Biochemist: The target is a MoaD/ThiS family protein from a Candidatus Bathyarchaeota archaeon: MYRSNGNKRKRHIRRRSFITWGAALSINITVKFVGSLRNAIGKGRVKLTVNGADKTIRDLIGVIVEGFPQARRVLIDPELEDPRPNALIIVNGKEISVLNGLETILKDEDEVVFVPVSHGG

The starting binder is a nanobody: DVQLVESGGGLVQPGGSLRLSCAASGFTSSIKSMGWFRQAPGKEREFIGAITIRYGFAFYAVSVKGRFTISRDNSKNTLYLQMNSLRPEDTAVYYCAARRGFFSDDDGDYDYWGQGTLVTVSS

Folding the sequences together gives this model.
Amino acid sequence: MYRSNGNKRKRHIRRRSFITWGAALSINITVKFVGSLRNAIGKGRVKLTVNGADKTIRDLIGVIVEGFPQARRVLIDPELEDPRPNALIIVNGKEISVLNGLETILKDEDEVVFVPVSHGG
Amino acid sequence: DVQLVESGGGLVQPGGSLRLSCAASGFTSSIKSMGWFRQAPGKEREFIGAITIRYGFAFYAVSVKGRFTISRDNSKNTLYLQMNSLRPEDTAVYYCAARRGFFSDDDGDYDYWGQGTLVTVSS
Repeated sequence: MYRSNGNKRKRHIRRRSFITWGAALSINITVKFVGSLRNAIGKGRVKLTVNGADKTIRDLIGVIVEGFPQARRVLIDPELEDPRPNALIIVNGKEISVLNGLETILKDEDEVVFVPVSHGG
Repeated sequence: DVQLVESGGGLVQPGGSLRLSCAASGFTSSIKSMGWFRQAPGKEREFIGAITIRYGFAFYAVSVKGRFTISRDNSKNTLYLQMNSLRPEDTAVYYCAARRGFFSDDDGDYDYWGQGTLVTVSS
């Protein structure tokens, strides 16, 4: 049995069994932390596999803050819970304000860089 | 209270595939991640991979990346480990674990453990 989608035809994808859900939708990303954020997290780089095709920068911020609570003060404005006042977020060399902001969808092989910015100093 | 029950272990030939399940119950909002470990006879327990519950981000040990996939069914509170291209050195007791923090590759960081399910890869 084969499947097709519009003008692109997929070859018959009958694996030895129906493959686990989500396995074909996982992507790999690299996340980099610089400056005070690198110091707060203790790492300058992590590689993550993202299960699901529609995870966003907002989701990534959530997982970082959940995993590294000490990064919360560096990354998130305590009043607004919005990291943009405290960090630039760069996806493949483009700051998210020229993409879809916090709703920018993560894609395979994306490089996401968090660059903390000073306020008042 | 938190309980984890693994299932799906068994005998499989080299090159074969197997899917393990971990049924979880009694979870509170404090549980943030789940993972898989394995222990071969006479060896230390080895990290396989883990996934965050809320956000679905995963991390894998280098030894299994590309062959093993972790996924989770949120509606059934069940963690899965899909194992492909199995080798004799994958023979081990496989454990499901849960953590109140971000996933870790250190088994000492996990708060709850299942009893394990045996996977044997042999001709």

How does it sit on the target?

Structural biologist: All the structures and changes in binding here come from computation, not measurement. Numbering is sequential along each chain, with no antibody scheme.

Binder CDR2 lies against a target strand, where its Gly56 and Ala58 form backbone hydrogen bonds with target Asn51 and Thr49. Between them, binder Phe57 nestles among target Leu48, Val50, Lys55, Asp59, Leu60, Val63 and Leu106. The binder's Tyr55 and Phe102 lean on the neighbouring helix, and its Lys32 forms a salt bridge with target Glu66. This is our template, the best design so far, on which each candidate is built.

Biochemist: What happens with p.Thr52Phe, p.Gly101Ser and p.Phe103Leu together?

Structural biologist: In the binder, Thr52 of CDR2 grazes target Val63. In CDR3, Gly101 has no stable contact and Phe103 rests on target Leu48. Computed binding goes down. The candidate cannot be placed reliably, and no single substitution can be blamed.

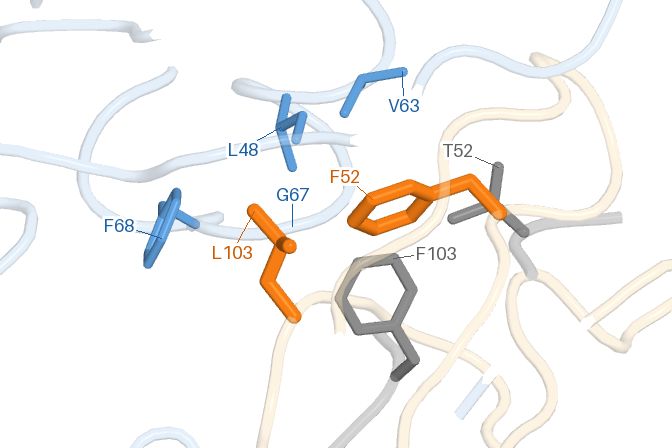
Binder p.Thr52Phe and p.Phe103Leu near target Leu48, Val63 and Phe68, with old side chains gray, new ones orange and target residues blue. Here and below, any dashes link polar atoms that lie close in one sampled model; the text goes by what most predictions agree on, which may be fewer bonds.

Biochemist: What about p.Phe57Asn?

Structural biologist: Binder Phe57 occupies the pocket between the target's strand and helix. With asparagine, computed binding goes down. No dependable pose emerges, but a small polar amide is probably a poor partner for the leucines and valines there.

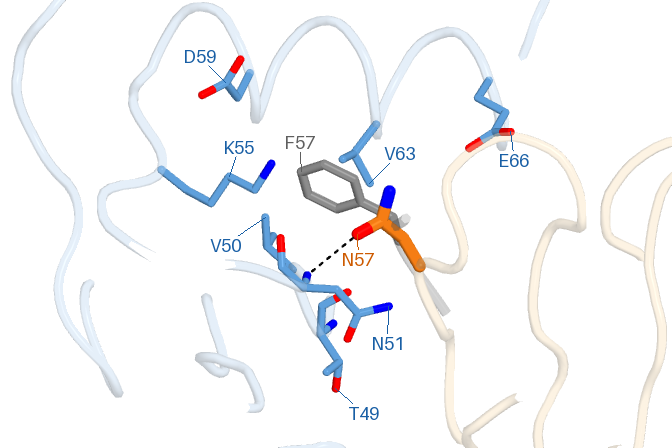
Binder p.Phe57Asn with target Val50, Lys55, Asp59 and Val63.

Biochemist: And p.Phe57Val?

Structural biologist: This replaces the same ring, beside target Leu48, Val50 and Leu60, and computed binding again goes down. The placement is uncertain. Valine is hydrophobic but short, so greasiness alone seems insufficient.

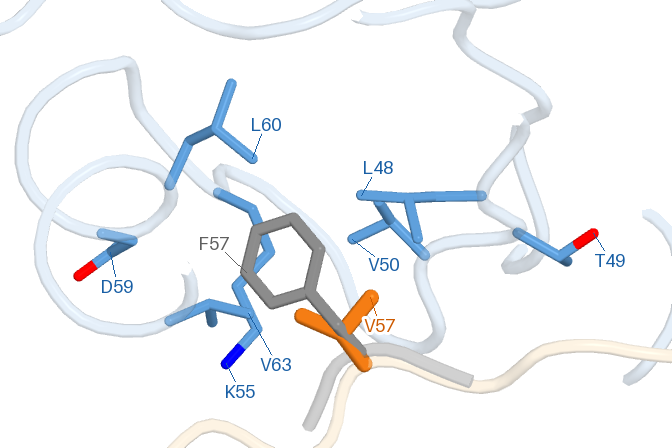
Binder p.Phe57Val with target Leu48, Val50, Leu60 and Val63.

Biochemist: How does the combination of p.Phe57Ile, p.Phe102Met and p.Phe103His fare?

Structural biologist: Besides the pocket ring, it replaces binder Phe102, which touches target Val63, Gly67 and Phe68, and binder Phe103, which touches target Leu48. Computed binding goes down, with no trustworthy pose. Losing the broad phenyl surfaces may be the cost, though their contributions cannot be separated.

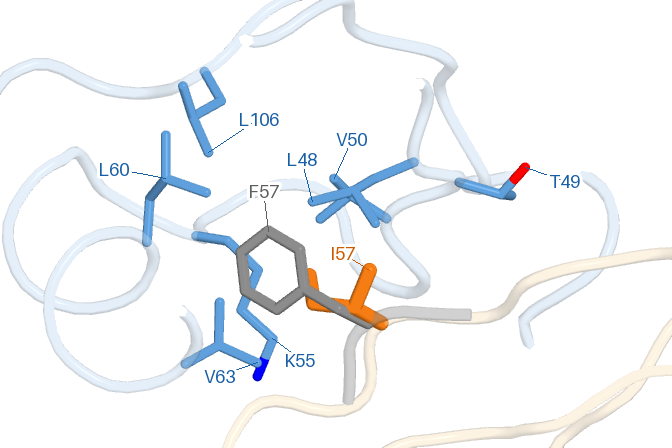
Binder p.Phe57Ile, overlaid on the template's pose, with target Leu48, Val50, Leu60 and Val63.

Biochemist: What do p.Ser33Ala, p.Thr52Phe and p.Phe102Gly do?

Structural biologist: Binder Ser33, in CDR1, has no lasting contact. Its Thr52 brushes target Val63, and its Phe102 covers the end of the target helix. Computed binding goes up, and this candidate becomes the template.

The pose shifts. Binder Ala33 still has no steady partner, Phe52 lies against target Val63 and Gly67, and binder Gly102 only skims target Glu66 and Gly67. Binder Phe103 gains contact with target Gly67 and Phe68. Removing one ring may let others settle against the helix, but none of the substitutions is isolated here.

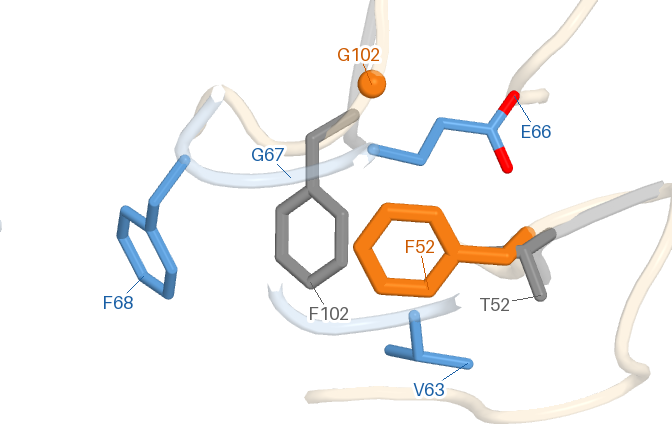
Binder p.Phe102Gly and p.Thr52Phe with target Val63, Glu66, Gly67 and Phe68.

Biochemist: On that template, what does p.Phe57Trp give?

Structural biologist: Binder Phe57 still sits in its pocket, and with tryptophan computed binding goes down. The larger ring touches the same target residues, but the backbone hydrogen bond between binder Gly56 and target Asn51 disappears. The extra bulk plausibly disturbs the strand pairing.

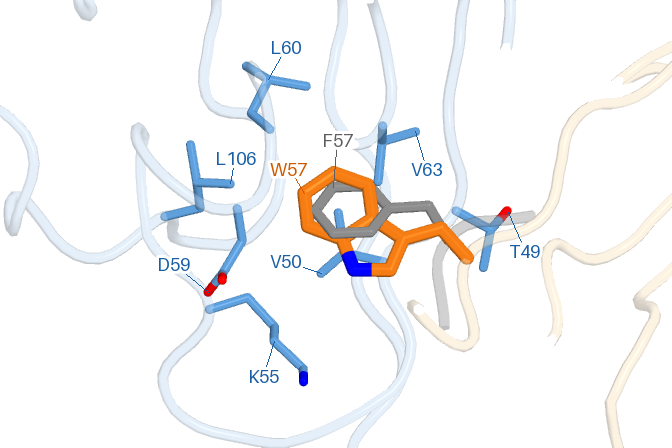
Binder p.Phe57Trp with target Val50, Leu60, Val63 and Leu106.

Biochemist: And p.Phe103Leu by itself?

Structural biologist: Binder Phe103 now meets target Gly67 and Phe68. Computed binding goes down sharply, and the model finds no convincing arrangement. Since leucine is also hydrophobic, I infer that the ring's flat face or reach matters.

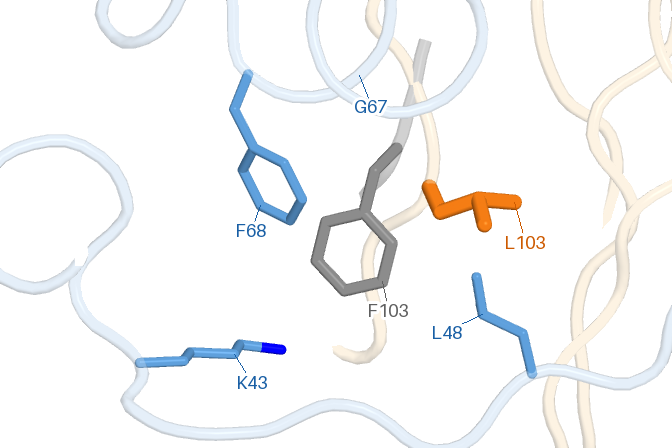
Binder p.Phe103Leu with target Lys43, Leu48, Gly67 and Phe68.

Biochemist: What about p.Phe57Ile alone?

Structural biologist: It removes the binder ring lying among target Leu48, Val50, Leu60 and Val63. Computed binding goes down a long way. There is no reliable pose to inspect, but a branched aliphatic chain probably cannot fill the space as phenylalanine does.

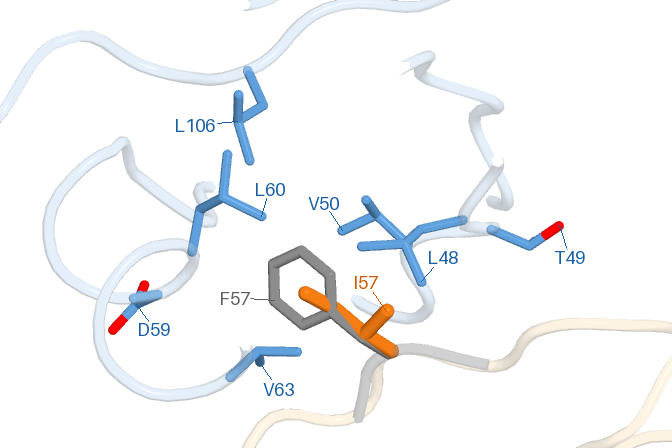
Binder p.Phe57Ile, overlaid on the template's pose, with target Leu48, Val50, Val63 and Leu106.

Biochemist: Suppose p.Tyr55Trp, p.Phe57Leu and p.Phe103His come together?

Structural biologist: Binder Tyr55 lies along target Gly62, Val63 and Glu66, while the two phenylalanines hold the pocket and the helix end. Computed binding goes down steeply, leaving the placement unresolved. Both phenylalanines are sensitive to single substitutions, so this says little about tryptophan at 55.

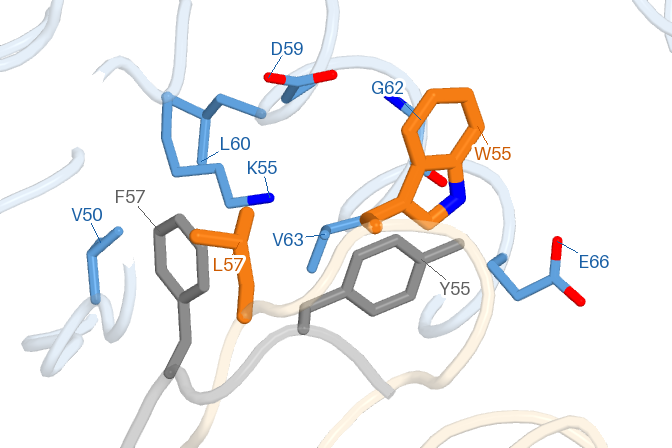
Binder p.Phe57Leu and p.Tyr55Trp with target Val50, Gly62, Val63 and Glu66.

Biochemist: What does p.Lys32Arg do?

Structural biologist: Binder Lys32, in CDR1, touches target Glu66, without a salt bridge in this template. Computed binding is essentially unchanged, so lysine stays. Arginine keeps the contact and forms a salt bridge, whose benefit may be offset by the cost of taking water away from the charges.

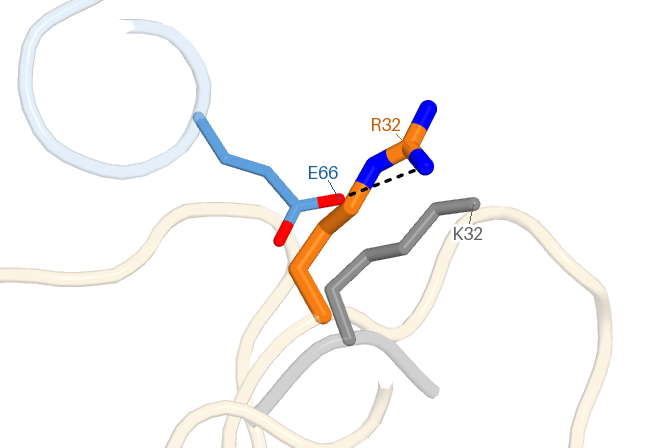
Binder p.Lys32Arg with target Glu66.

Biochemist: How about p.Gly56Ser, p.Ala58Tyr and p.Gly102Lys?

Structural biologist: Binder Gly56 and Ala58 pair with the backbone of target Asn51 and Thr49, and binder Gly102 lightly touches target Glu66 and Gly67. Computed binding goes down heavily, with no credible pose. Each substitution enlarges a small residue, so crowding or the loss of glycine's backbone freedom could be responsible.

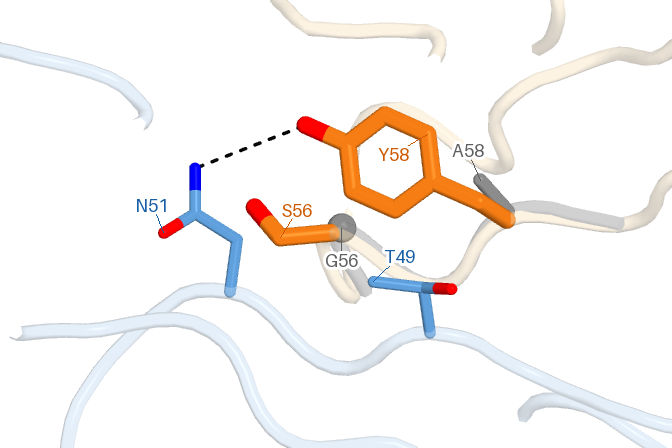
Binder p.Ala58Tyr and p.Gly56Ser with target Thr49 and Asn51.

Biochemist: And p.Ile53Val?

Structural biologist: Binder Ile53 is in CDR2 but has no persistent target contact. Computed binding goes down. Valine has none either, so the contacts do not explain the result.

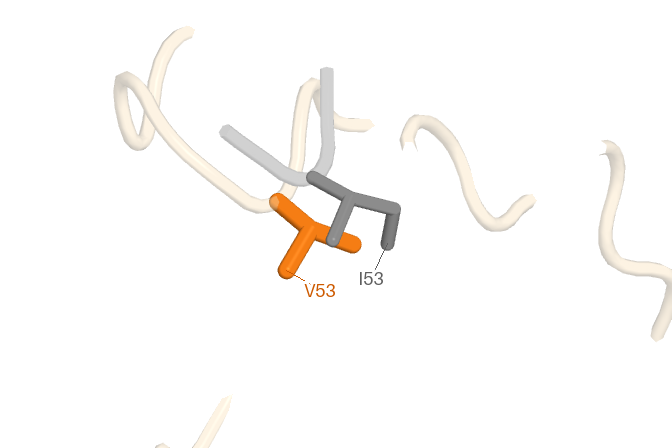
Binder p.Ile53Val, with no target residue close enough to draw.

Biochemist: What comes of p.Ala58Trp?

Structural biologist: Binder Ala58 bonds to target Thr49, backbone to backbone. With tryptophan, computed binding goes down markedly, and the binder's position is unclear. Although that bond needs no side chain, a bulky one may keep the backbones from meeting.

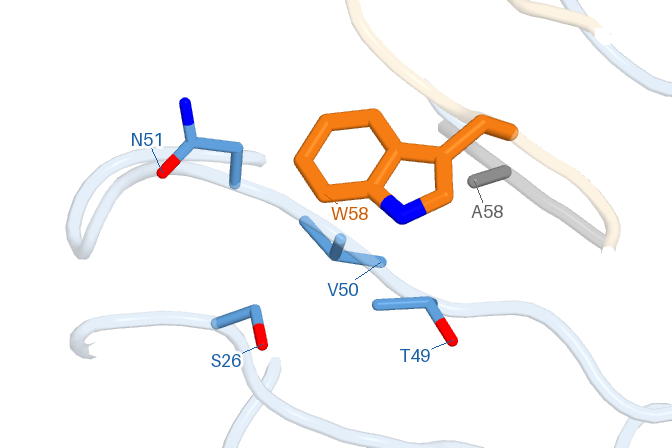
Binder p.Ala58Trp with target Ser26, Thr49, Val50 and Asn51.

Biochemist: What about p.Phe52Ser?

Structural biologist: Binder Phe52 rests against target Val63 and Gly67. Computed binding goes up substantially, making this candidate the template. Ser52 forms a hydrogen bond with target Glu66, and the backbone of binder Gly56 gains another with target Asn51.

Some contacts are lost: binder framework residues Tyr60 and Ile70 let go of target Thr49 and Asn51, and binder Phe103 leaves target Phe68. A small hydroxyl-bearing side chain probably suits the nearby glutamate and lets CDR2 seat better. The earlier gain may therefore have owed little to Phe52.

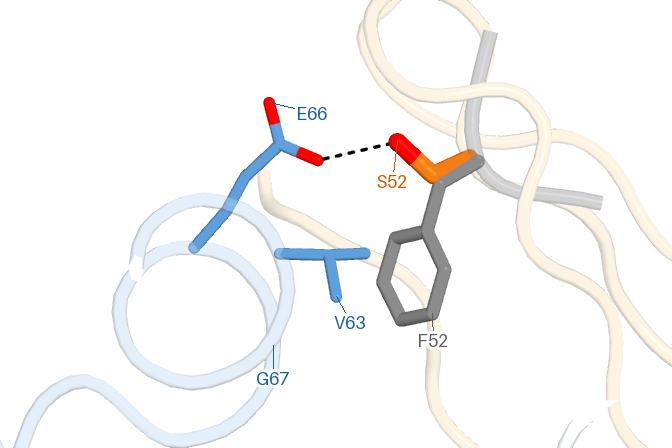
Binder p.Phe52Ser with target Val63, Glu66 and Gly67.

Biochemist: What happens with p.Asp106Ser?

Structural biologist: Binder Asp106, in CDR3, has no regular partner on the target. Computed binding holds about level, and the template is kept. Serine also finds no partner, suggesting that this charge matters little to the interface.

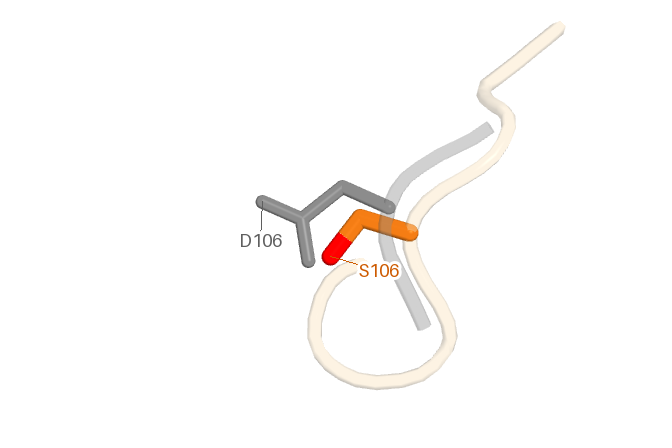
Binder p.Asp106Ser, with no target residue near enough to show.

Biochemist: And p.Tyr110Trp?

Structural biologist: Binder Tyr110, also in CDR3, makes no sustained contact with the target. Here computed binding goes down. Tryptophan makes none either, but target Asn51 loses the added bond with binder Gly56 and regains the one with binder Ile70. Binder Phe103 also comes away from target Gly67. The effect looks indirect, perhaps through the shape of the loop.

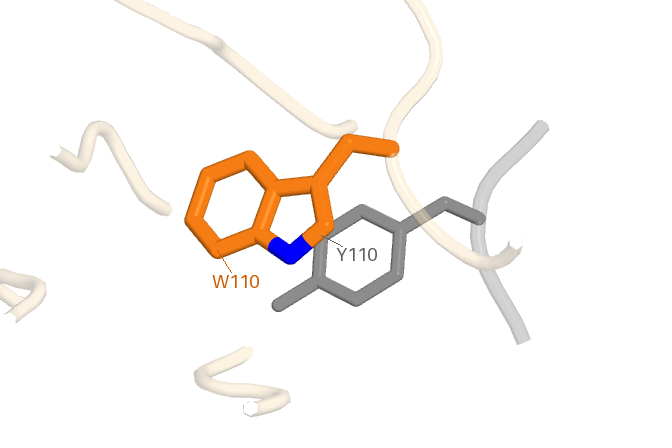
Binder p.Tyr110Trp, with no target residue within drawing range.

Biochemist: Which design comes out best overall?

Structural biologist: The template carrying p.Ser33Ala, p.Thr52Ser and p.Phe102Gly relative to the start: DVQLVESGGGLVQPGGSLRLSCAASGFTSSIKAMGWFRQAPGKEREFIGAISIRYGFAFYAVSVKGRFTISRDNSKNTLYLQMNSLRPEDTAVYYCAARRGGFSDDDGDYDYWGQGTLVTVSS

Its computed binding is far above the starting design's, though the predicted interface is only moderately confident. In the model of this complex, binder Phe103 touches target Leu48, Val63 and Gly67. The backbones of binder Tyr55 and Gly102 form hydrogen bonds with target Lys55 and Glu66, respectively, and binder Asp105 makes a salt bridge with target Lys43.

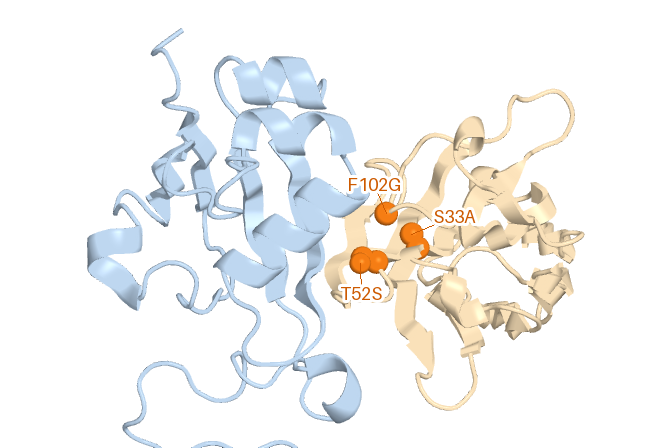
The whole final complex, with the target pale blue, the binder pale orange and side chains that differ from the start as orange spheres.

Biochemist: So what does this target want from a binder?

Structural biologist: The predictions favor phenylalanine at binder position 57, in the pocket between strand and helix, flanked by small residues whose backbones pair with target Asn51 and Thr49. They favor phenylalanine at binder 103, and serine over phenylalanine at binder 52, within reach of target Glu66. Binder Tyr55, Gly56 and Gly102 also take part, though none is tested alone, and lysine or arginine serves about equally at 32.

They argue against polar, aliphatic or larger replacements at binder 57, bulk at 58 and leucine at 103. They also favor keeping binder Ile53 and Tyr110, where even conservative substitutions lower computed binding despite the lack of steady contact with the target.